# Reading an antibody interface on a RelE/ParE family toxin

The target is a type II toxin-antitoxin system RelE/ParE family toxin from Pseudomonadota.

Target sequence: MFRLFVHADAEADLERLWDDKPEAAARIAALLEELEGNQDLLDRLTQHEFGSQSSADFHVSKWQALWKKGKDLWRLKVWALERRNLRYRVVYAFIPGKAHYYVLGIAPRTFDYDPSHELSQRILRAYQTL

Starting antibody, heavy then light, each chain numbered sequentially from its first residue: VH: EVQLVESGGGLVQPGGSLRLSCAASGFDLDVLRTHWVRQAPGKGLEWVGWIKMSSGSTDYADSVKGRFTISADTSKNTAYLQMNSLRAEDTAVYYCARVYLRHDYWGQGTLVTVSS VL: DIQMTQSPSSLSASVGDRVTITCRASQDFDNKLAWYQQKPGKAPKLLIYSASRLASGVPSRFSGSGSGTDFTLTISSLQPEDFATYYCQQSYNFRLTFGQGTKVEIK

Predicted starting complex, target first:
Amino acid sequence: MFRLFVHADAEADLERLWDDKPEAAARIAALLEELEGNQDLLDRLTQHEFGSQSSADFHVSKWQALWKKGKDLWRLKVWALERRNLRYRVVYAFIPGKAHYYVLGIAPRTFDYDPSHELSQRILRAYQTL
Amino acid sequence: EVQLVESGGGLVQPGGSLRLSCAASGFDLDVLRTHWVRQAPGKGLEWVGWIKMSSGSTDYADSVKGRFTISADTSKNTAYLQMNSLRAEDTAVYYCARVYLRHDYWGQGTLVTVSS
Amino acid sequence: DIQMTQSPSSLSASVGDRVTITCRASQDFDNKLAWYQQKPGKAPKLLIYSASRLASGVPSRFSGSGSGTDFTLTISSLQPEDFATYYCQQSYNFRLTFGQGTKVEIK
Repeated sequence: MFRLFVHADAEADLERLWDDKPEAAARIAALLEELEGNQDLLDRLTQHEFGSQSSADFHVSKWQALWKKGKDLWRLKVWALERRNLRYRVVYAFIPGKAHYYVLGIAPRTFDYDPSHELSQRILRAYQTL
Repeated sequence: EVQLVESGGGLVQPGGSLRLSCAASGFDLDVLRTHWVRQAPGKGLEWVGWIKMSSGSTDYADSVKGRFTISADTSKNTAYLQMNSLRAEDTAVYYCARVYLRHDYWGQGTLVTVSS
Repeated sequence: DIQMTQSPSSLSASVGDRVTITCRASQDFDNKLAWYQQKPGKAPKLLIYSASRLASGVPSRFSGSGSGTDFTLTISSLQPEDFATYYCQQSYNFRLTFGQGTKVEIK
């Protein structure tokens, strides 16, 4: 049975987003609630390119640079936000032995997923505690 | 600023019906579940049910299932609680709320009294 | 079905006292426990979320702890404005469950 958890770092990101772009924060929160309650949707979170077609609310992709290094890290695009030009990504990990997902951060559009970036290093430190 | 305002409370006889409204204003929070929570006089808080306004999906407490219906009009950013077959134990202040982590928004409540 | 039992149901205390309220769940539910304060005629106000995190604007004299089935709200030094009723609340599959409440009265 899959479970989804929100790491304290990601909660802090959401709180900052509530102050800056409350509509975006609310839509991300609503999606996270939907995922928590839906085993079929949670199963999709490890399916690279799920939601690239019109029927889904979100699009799933690997964080390629870190995935190639054995880090089971993913990013999630929210289509309702993309249509509003509020381009944030939900960054999360999957821990297969526990069947647990952990949301580790909310990345702004300007984040380039460079592993040396401070946000990338924060996410890696959080990932290593899972 | 986000505000939730309940309305439609009043006195009703047992077996009667009443519809409550929860009107939301401020930025669009209709993507969050709208909960109904009630509190009988001198008693604690009791969850009644929720609606997800974007999809129309709902869930109910066992104590009201089959008698209460939650609906929404997204064009008015308003949720409704239709209460049928009312009983004396349904007497309470009814709140609507939208909650997520440290973000919680509650209305002021509306009183429903079920009495002969 | 998760049931929440608060203890005590009421207590009397003086300004400056340390107050402890407990909440016990009938089963484990991932520490998504919240604590609310309610004054007569007012809607509940969130104090603590996720078992131990302070809500915005809540004084640091409030703290939450616990995990699994046993949770505690502590007021380290009771103030005059803290006389109220306190509720624990958890969410499971989006269904909300409240404790029966703890009334904190002036001694």

The structures and binding effects described here are all computed estimates, and only experiments could confirm them.

## The third heavy loop and its light-chain neighbors

Problem: The starting antibody is the first parent. A mutant carries one mutation in CDR-H3, heavy R102->S. Does giving up a long, charged side chain help or hurt?

Solution: The mutant is more likely to bind, by the model, and becomes the new parent. In the old interface, heavy R102 lies against target E15 and forms a salt bridge with it. Heavy S102 keeps a link to the same glutamate, now a hydrogen bond. The contacts alone don't explain why the weaker-looking link scores better; perhaps a small polar side chain is simply easier to fit here.

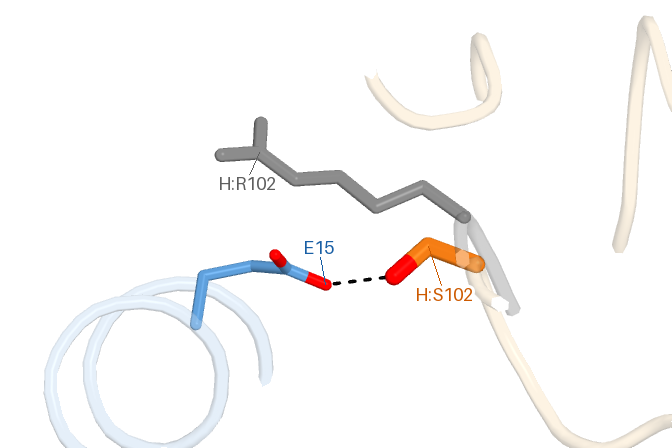
Close-up of heavy R102->S with target residue E15; the old side chain is gray, the new one orange and the target blue. In every panel, a dashed line is a polar contact in that particular model; the description keeps to bonds found in a majority of the models.

Problem: The next mutant combines heavy V99->R, at the start of CDR-H3, with light K32->F in CDR-L1. What does the pair do?

Solution: The calculation strongly disfavors this mutant, so the parent stays. In the parent, heavy V99 only grazes target E33, while light K32 forms a salt bridge with target E36. The mutant yields no pose reliable enough to read new contacts from. Phenylalanine cannot replace lysine's charge opposite E36, which may contribute, but the two mutations arrive together and the blame cannot be divided.

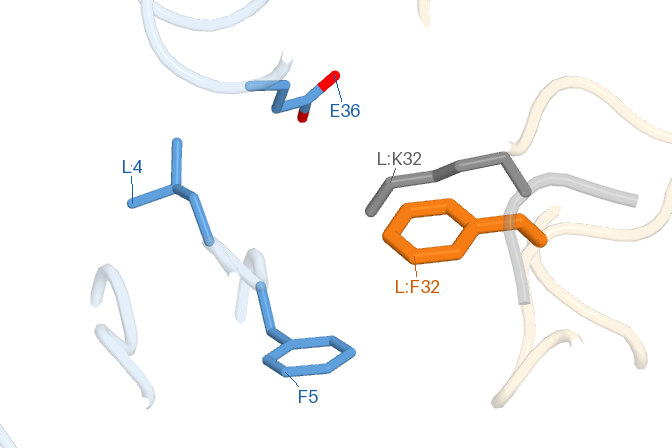
Close-up of light K32->F with target residues L4, F5 and E36.

Problem: Now heavy H103->R in CDR-H3 is paired with light Y49->F, a framework position beside the light chain's loops. Is the parent improved?

Solution: Predicted affinity increases, and this mutant becomes the parent. Heavy H103 makes a hydrogen bond to target E15 and rests on target W18. Heavy R103 stays on W18 and forms a salt bridge with E15, a sensible match of positive to negative charge. Light F49 loses the tyrosine's hydrogen bond to target E11 but still lies against that residue. Heavy Y100 also gains contact with target E36. The charge match is a likely reason for the gain, though the pair is never separated.

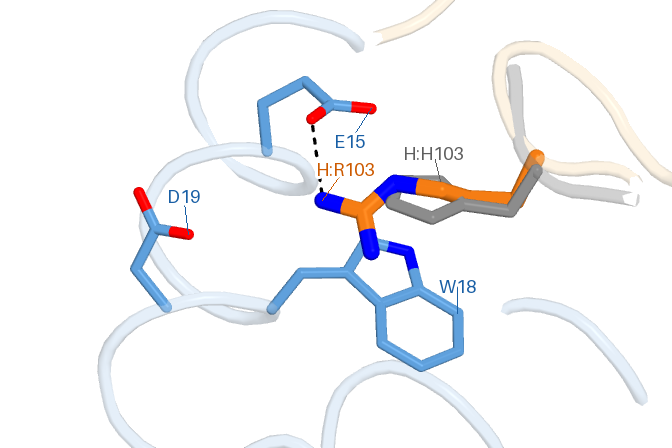
Close-up of heavy H103->R with target residues E15, W18 and D19.

## The first heavy loop

Problem: A mutant joins heavy V31->L in CDR-H1 to light F29->I in CDR-L1. Both swap one greasy side chain for another. Does it matter?

Solution: It does: the mutant is favored by the calculation and is carried forward as the parent. Heavy V31 touches target A30, and the longer L31 reaches both A30 and R27. Light F29 has only a slight contact with target R3, and I29 has no steady contact at all. The extra reach at heavy 31 is the more visible change, so it may explain the gain, but the light mutation could also contribute.

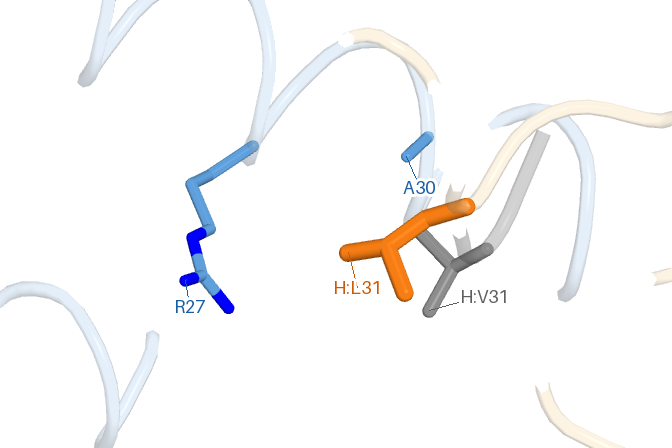
Close-up of heavy V31->L with target residues R27 and A30.

Problem: Heavy L31 is now mutated alone, L31->I. The two side chains have the same number of carbons. Are they interchangeable?

Solution: Not here. The mutant is less likely to bind, by the model, and the parent is kept. Heavy L31 covers target R27 and A30, whereas I31 loses R27 and keeps only a faint touch on A30. Nearby, heavy L29 also comes away from target W18. Since size and greasiness hardly change, the side chain's shape is the probable cause: isoleucine, like the earlier valine, branches close to the backbone.

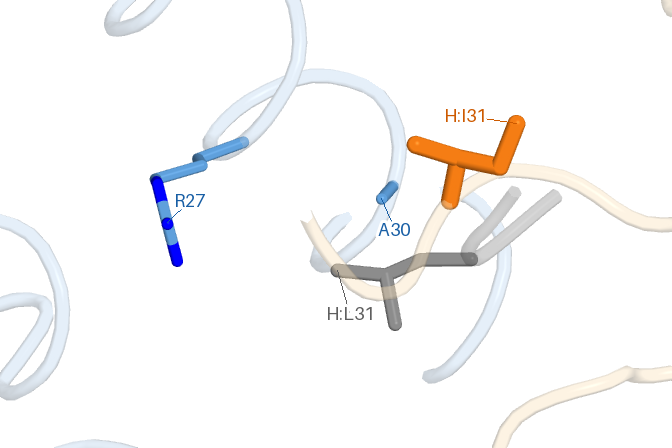
Close-up of heavy L31->I with target residues R27 and A30.

Problem: Two positions earlier in CDR-H1, heavy L29->F brings in an aromatic ring. Will the ring improve the contact with the target helix?

Solution: Predicted affinity decreases, so the parent is unchanged. Heavy L29 touches both target W18 and A26; F29 keeps A26 but loses W18. This is a single mutation, so the penalty belongs to it. The likely reading is that the bulkier, rigid ring does not settle into the space leucine uses.

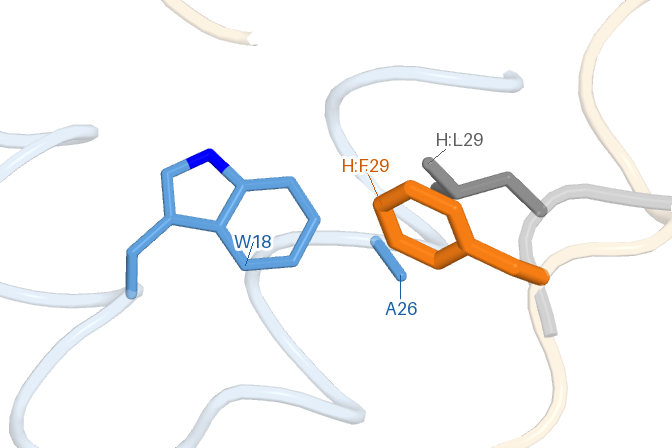
Close-up of heavy L29->F with target residues W18 and A26.

## The light-chain edge and the arginine of the first heavy loop

Problem: A mutant changes two light-chain residues, N31->D in CDR-L1 and Y92->L in CDR-L3. How does it compare with the parent?

Solution: The calculation finds it about level with the parent, which stays in place. Light N31 hardly meets target F5, while D31 lies against it. Light Y92 and its replacement L92 both rest on target R3. Elsewhere, the heavy Y100 side chain picks up hydrogen bonds to the backbone of target L32 and E33, and light D30 gains contact with R3. These additions bring no predicted benefit, and the contacts don't say why.

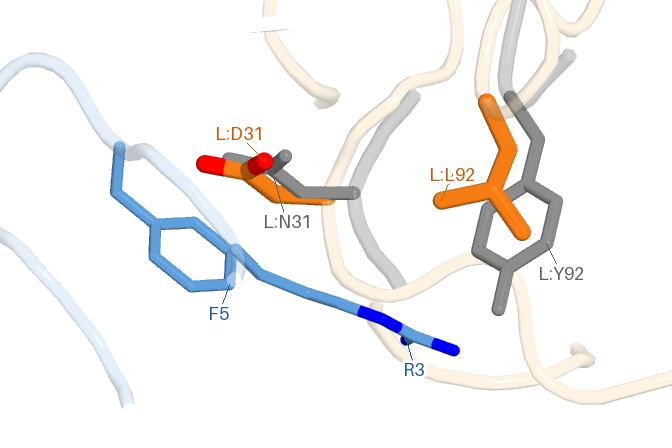
Close-up of light Y92->L and light N31->D with target residues R3 and F5.

Problem: Heavy R33->Y in CDR-H1 is combined with light Y92->W in CDR-L3. Can aromatic side chains serve at both places?

Solution: This mutant is far less likely to bind, by the model, and the parent remains. In the parent, heavy R33 lies against target E33 and forms a salt bridge with it, and its backbone adds a hydrogen bond. Y33 has only a packing contact with target E34. Light Y92 rests on target R3, but W92 lies on M1 instead. The whole pose shifts: heavy F27 trades W18 for E23, L29 loses W18 and A26, and D28 takes up new links to R27 and R84. Losing a positive charge beside acidic E33 plausibly hurts, but W92 may share the blame.

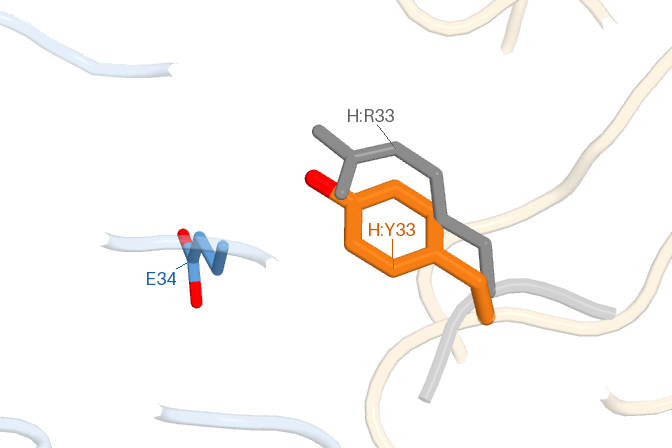
Close-up of heavy R33->Y with target residue E34, the old binder laid onto the new pose.

## The core of the third heavy loop

Problem: Heavy L101->F in CDR-H3 comes with light R53->H in CDR-L2. Does a larger greasy side chain pay off?

Solution: Predicted affinity decreases sharply, and the parent holds. Locally, the contacts look richer. Heavy L101 touches target V6, and F101 adds A29 and L32. Light R53 touches target A8, and H53 adds E11 with a hydrogen bond. Heavy Y100 also gains W18, and R103 gains a salt bridge with D19. Yet CDR-H1 loses ground: L29 leaves W18, L31 leaves R27 and L32 leaves E33. Perhaps the added bulk of F101 disturbs its surroundings, but the pair is not separated.

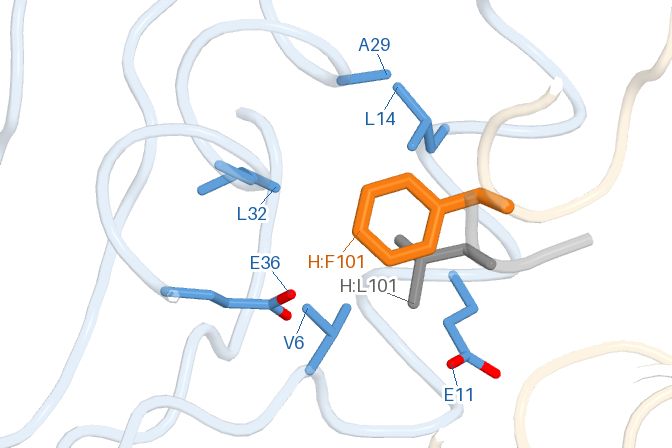
Close-up of heavy L101->F with target residues V6, E11, L14, A29, L32 and E36.

Problem: A mutant places isoleucine at two heavy positions, L32->I in CDR-H1 and Y100->I in CDR-H3. What becomes of the interface?

Solution: The calculation disfavors it by a wide margin; the parent stays. Heavy Y100 spans target A29, L32, E33 and E36 and hydrogen-bonds to E36, while I100 keeps only A29. Heavy L32 touches A30 and E33, and I32 keeps only A30. Contacts from heavy L29 to W18, L31 to R27 and R33 packing on E33 also vanish. Isoleucine has neither tyrosine's ring nor its hydroxyl, a plausible source of much of the loss, though L32->I may add to it.

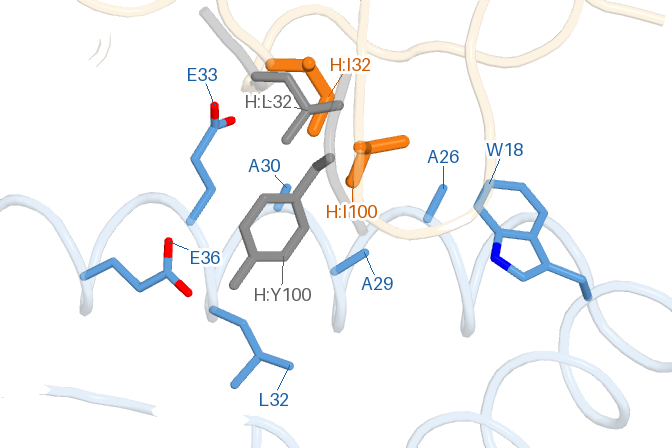
Close-up of heavy Y100->I and heavy L32->I with target residues W18, A26, A29, A30, L32, E33 and E36.

Problem: Heavy Y100 is now replaced by an acid, Y100->E, together with light Y92->F in CDR-L3. What should a glutamate do here?

Solution: The mutant is much less likely to bind, by the model, so the parent is retained. No trustworthy pose emerges, and the new contacts cannot be described. What is known is the parent's arrangement: heavy Y100 sits among target A29, L32, E33 and E36, and light Y92 rests on R3. A negative charge beside two glutamates should be repelled, which probably matters, although Y92->F is present too.

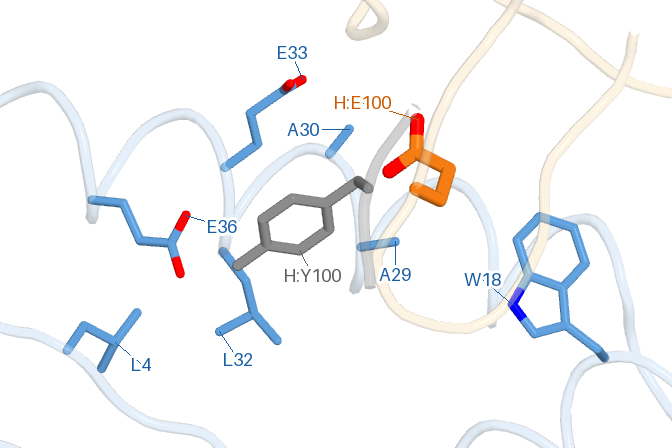
Close-up of heavy Y100->E with target residues L4, W18, A29, A30, L32, E33 and E36.

## Across both chains

Problem: Heavy L32->F in CDR-H1 is tested with light Y92->F. Does a ring at heavy 32 suit the target's alanines?

Solution: Predicted affinity drops heavily, and the parent is not replaced. Heavy L32 touches target A30 and E33; F32 spreads over A26, A29 and A30 but leaves E33. Light F92 remains on R3, as Y92 did. Around them, heavy F27 loses P22, and L29 loses W18 and A26. The larger ring may displace its CDR-H1 neighbors, but this mutant cannot prove it.

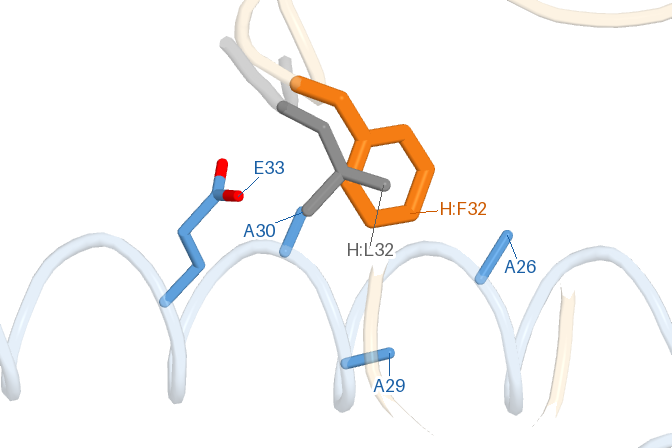
Close-up of heavy L32->F with target residues A26, A29, A30 and E33.

Problem: The next mutant carries heavy Y105->E, late in CDR-H3, and light D30->Y in CDR-L1. One mutation adds an acid and the other removes one. Where does the balance fall?

Solution: The mutant is favored by the calculation and becomes the parent. Light D30 has a salt bridge with target R3 and contact with F5. Y30 gives up the salt bridge but lies across R3, F5 and H100. Heavy Y105 has just a marginal contact with W18, and E105 has no steady one. The gain comes despite heavy F27 losing W18 and P22, and L29 losing W18. The broad aromatic surface of Y30 is a reasonable explanation, with the effect of Y105->E unknown.

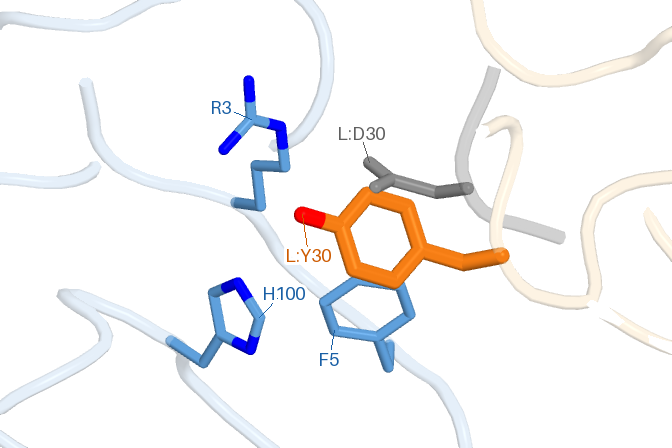
Close-up of light D30->Y with target residues R3, F5 and H100.

Problem: Heavy K52->N in CDR-H2 is joined to light Y30->T in CDR-L1. Can smaller polar side chains do the same work?

Solution: Far from it, by the model: this mutant is much less likely to bind, and the parent stands. Heavy K52 forms a salt bridge with target E34, which N52 reduces to a hydrogen bond. Light Y30 covers R3, F5 and H100, while T30 keeps only F5. Heavy L31 gains R27 and L32 gains A29, but R33 loses its salt bridge with E33 and light F94 leaves E33. Lost charge and lost aromatic surface both fit the result, in unknown proportions.

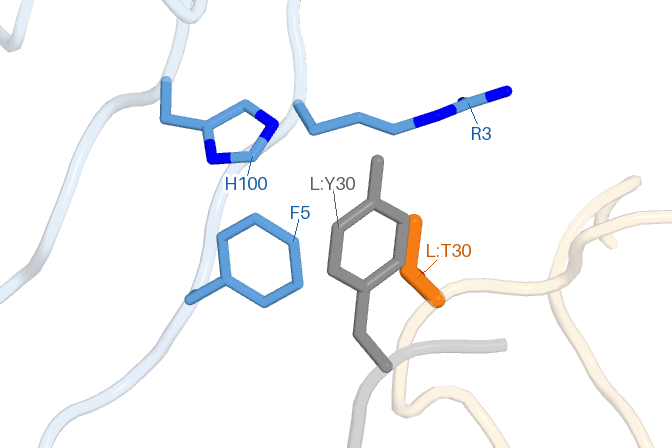
Close-up of light Y30->T with target residues R3, F5 and H100.

## The finished interface and what this target wants

The overall best is the mutant with heavy Y105->E and light D30->Y, built on the earlier gains. It is predicted to bind far better than the starting antibody.

Final antibody, heavy then light: VH: EVQLVESGGGLVQPGGSLRLSCAASGFDLDLLRTHWVRQAPGKGLEWVGWIKMSSGSTDYADSVKGRFTISADTSKNTAYLQMNSLRAEDTAVYYCARVYLSRDEWGQGTLVTVSS VL: DIQMTQSPSSLSASVGDRVTITCRASQDIYNKLAWYQQKPGKAPKLLIFSASRLASGVPSRFSGSGSGTDFTLTISSLQPEDFATYYCQQSYNFRLTFGQGTKVEIK

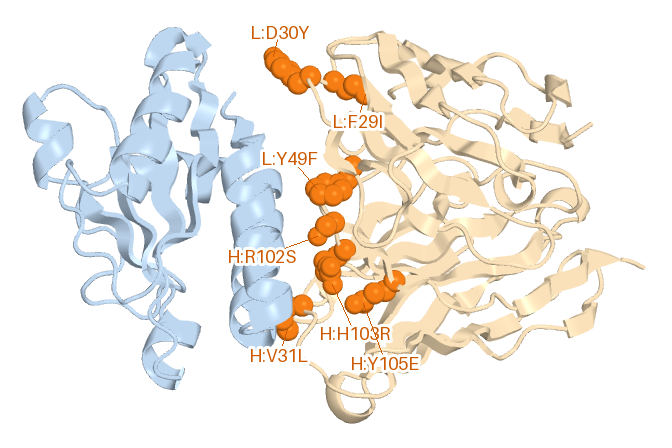
The whole final complex, with the target pale blue, the binder pale orange and the side chains that differ from the start shown as orange spheres.

The predictions favor positive charge against the target's acidic patches. Heavy R33 faces E33, heavy K52 faces E34, light K32 faces E36 and light R53 faces E11. Replacements at these positions appear only in mutants that do far worse, but always with a second mutation, so each residue's own share is uncertain. Heavy S102 and R103 suit the area around E15 and W18.

CDR-H1 wants leucine. At heavy 31 it outperforms isoleucine directly, and at heavy 29 it outperforms phenylalanine directly. At heavy 32, isoleucine and phenylalanine both appear in failing pairs, so the preference there is softer.

Heavy Y100 looks central, with a ring and a hydroxyl that serve A29, L32, E33 and E36 together. Light Y30 offers a similar broad surface to R3, F5 and H100. Light 92 remains unresolved.

The predictions advise against putting an acid beside E33 and E36, adding bulk to the leucines of CDR-H1, or judging a mutation by new local contacts alone: heavy L101->F, paired with light R53->H, gains several and still falls far behind.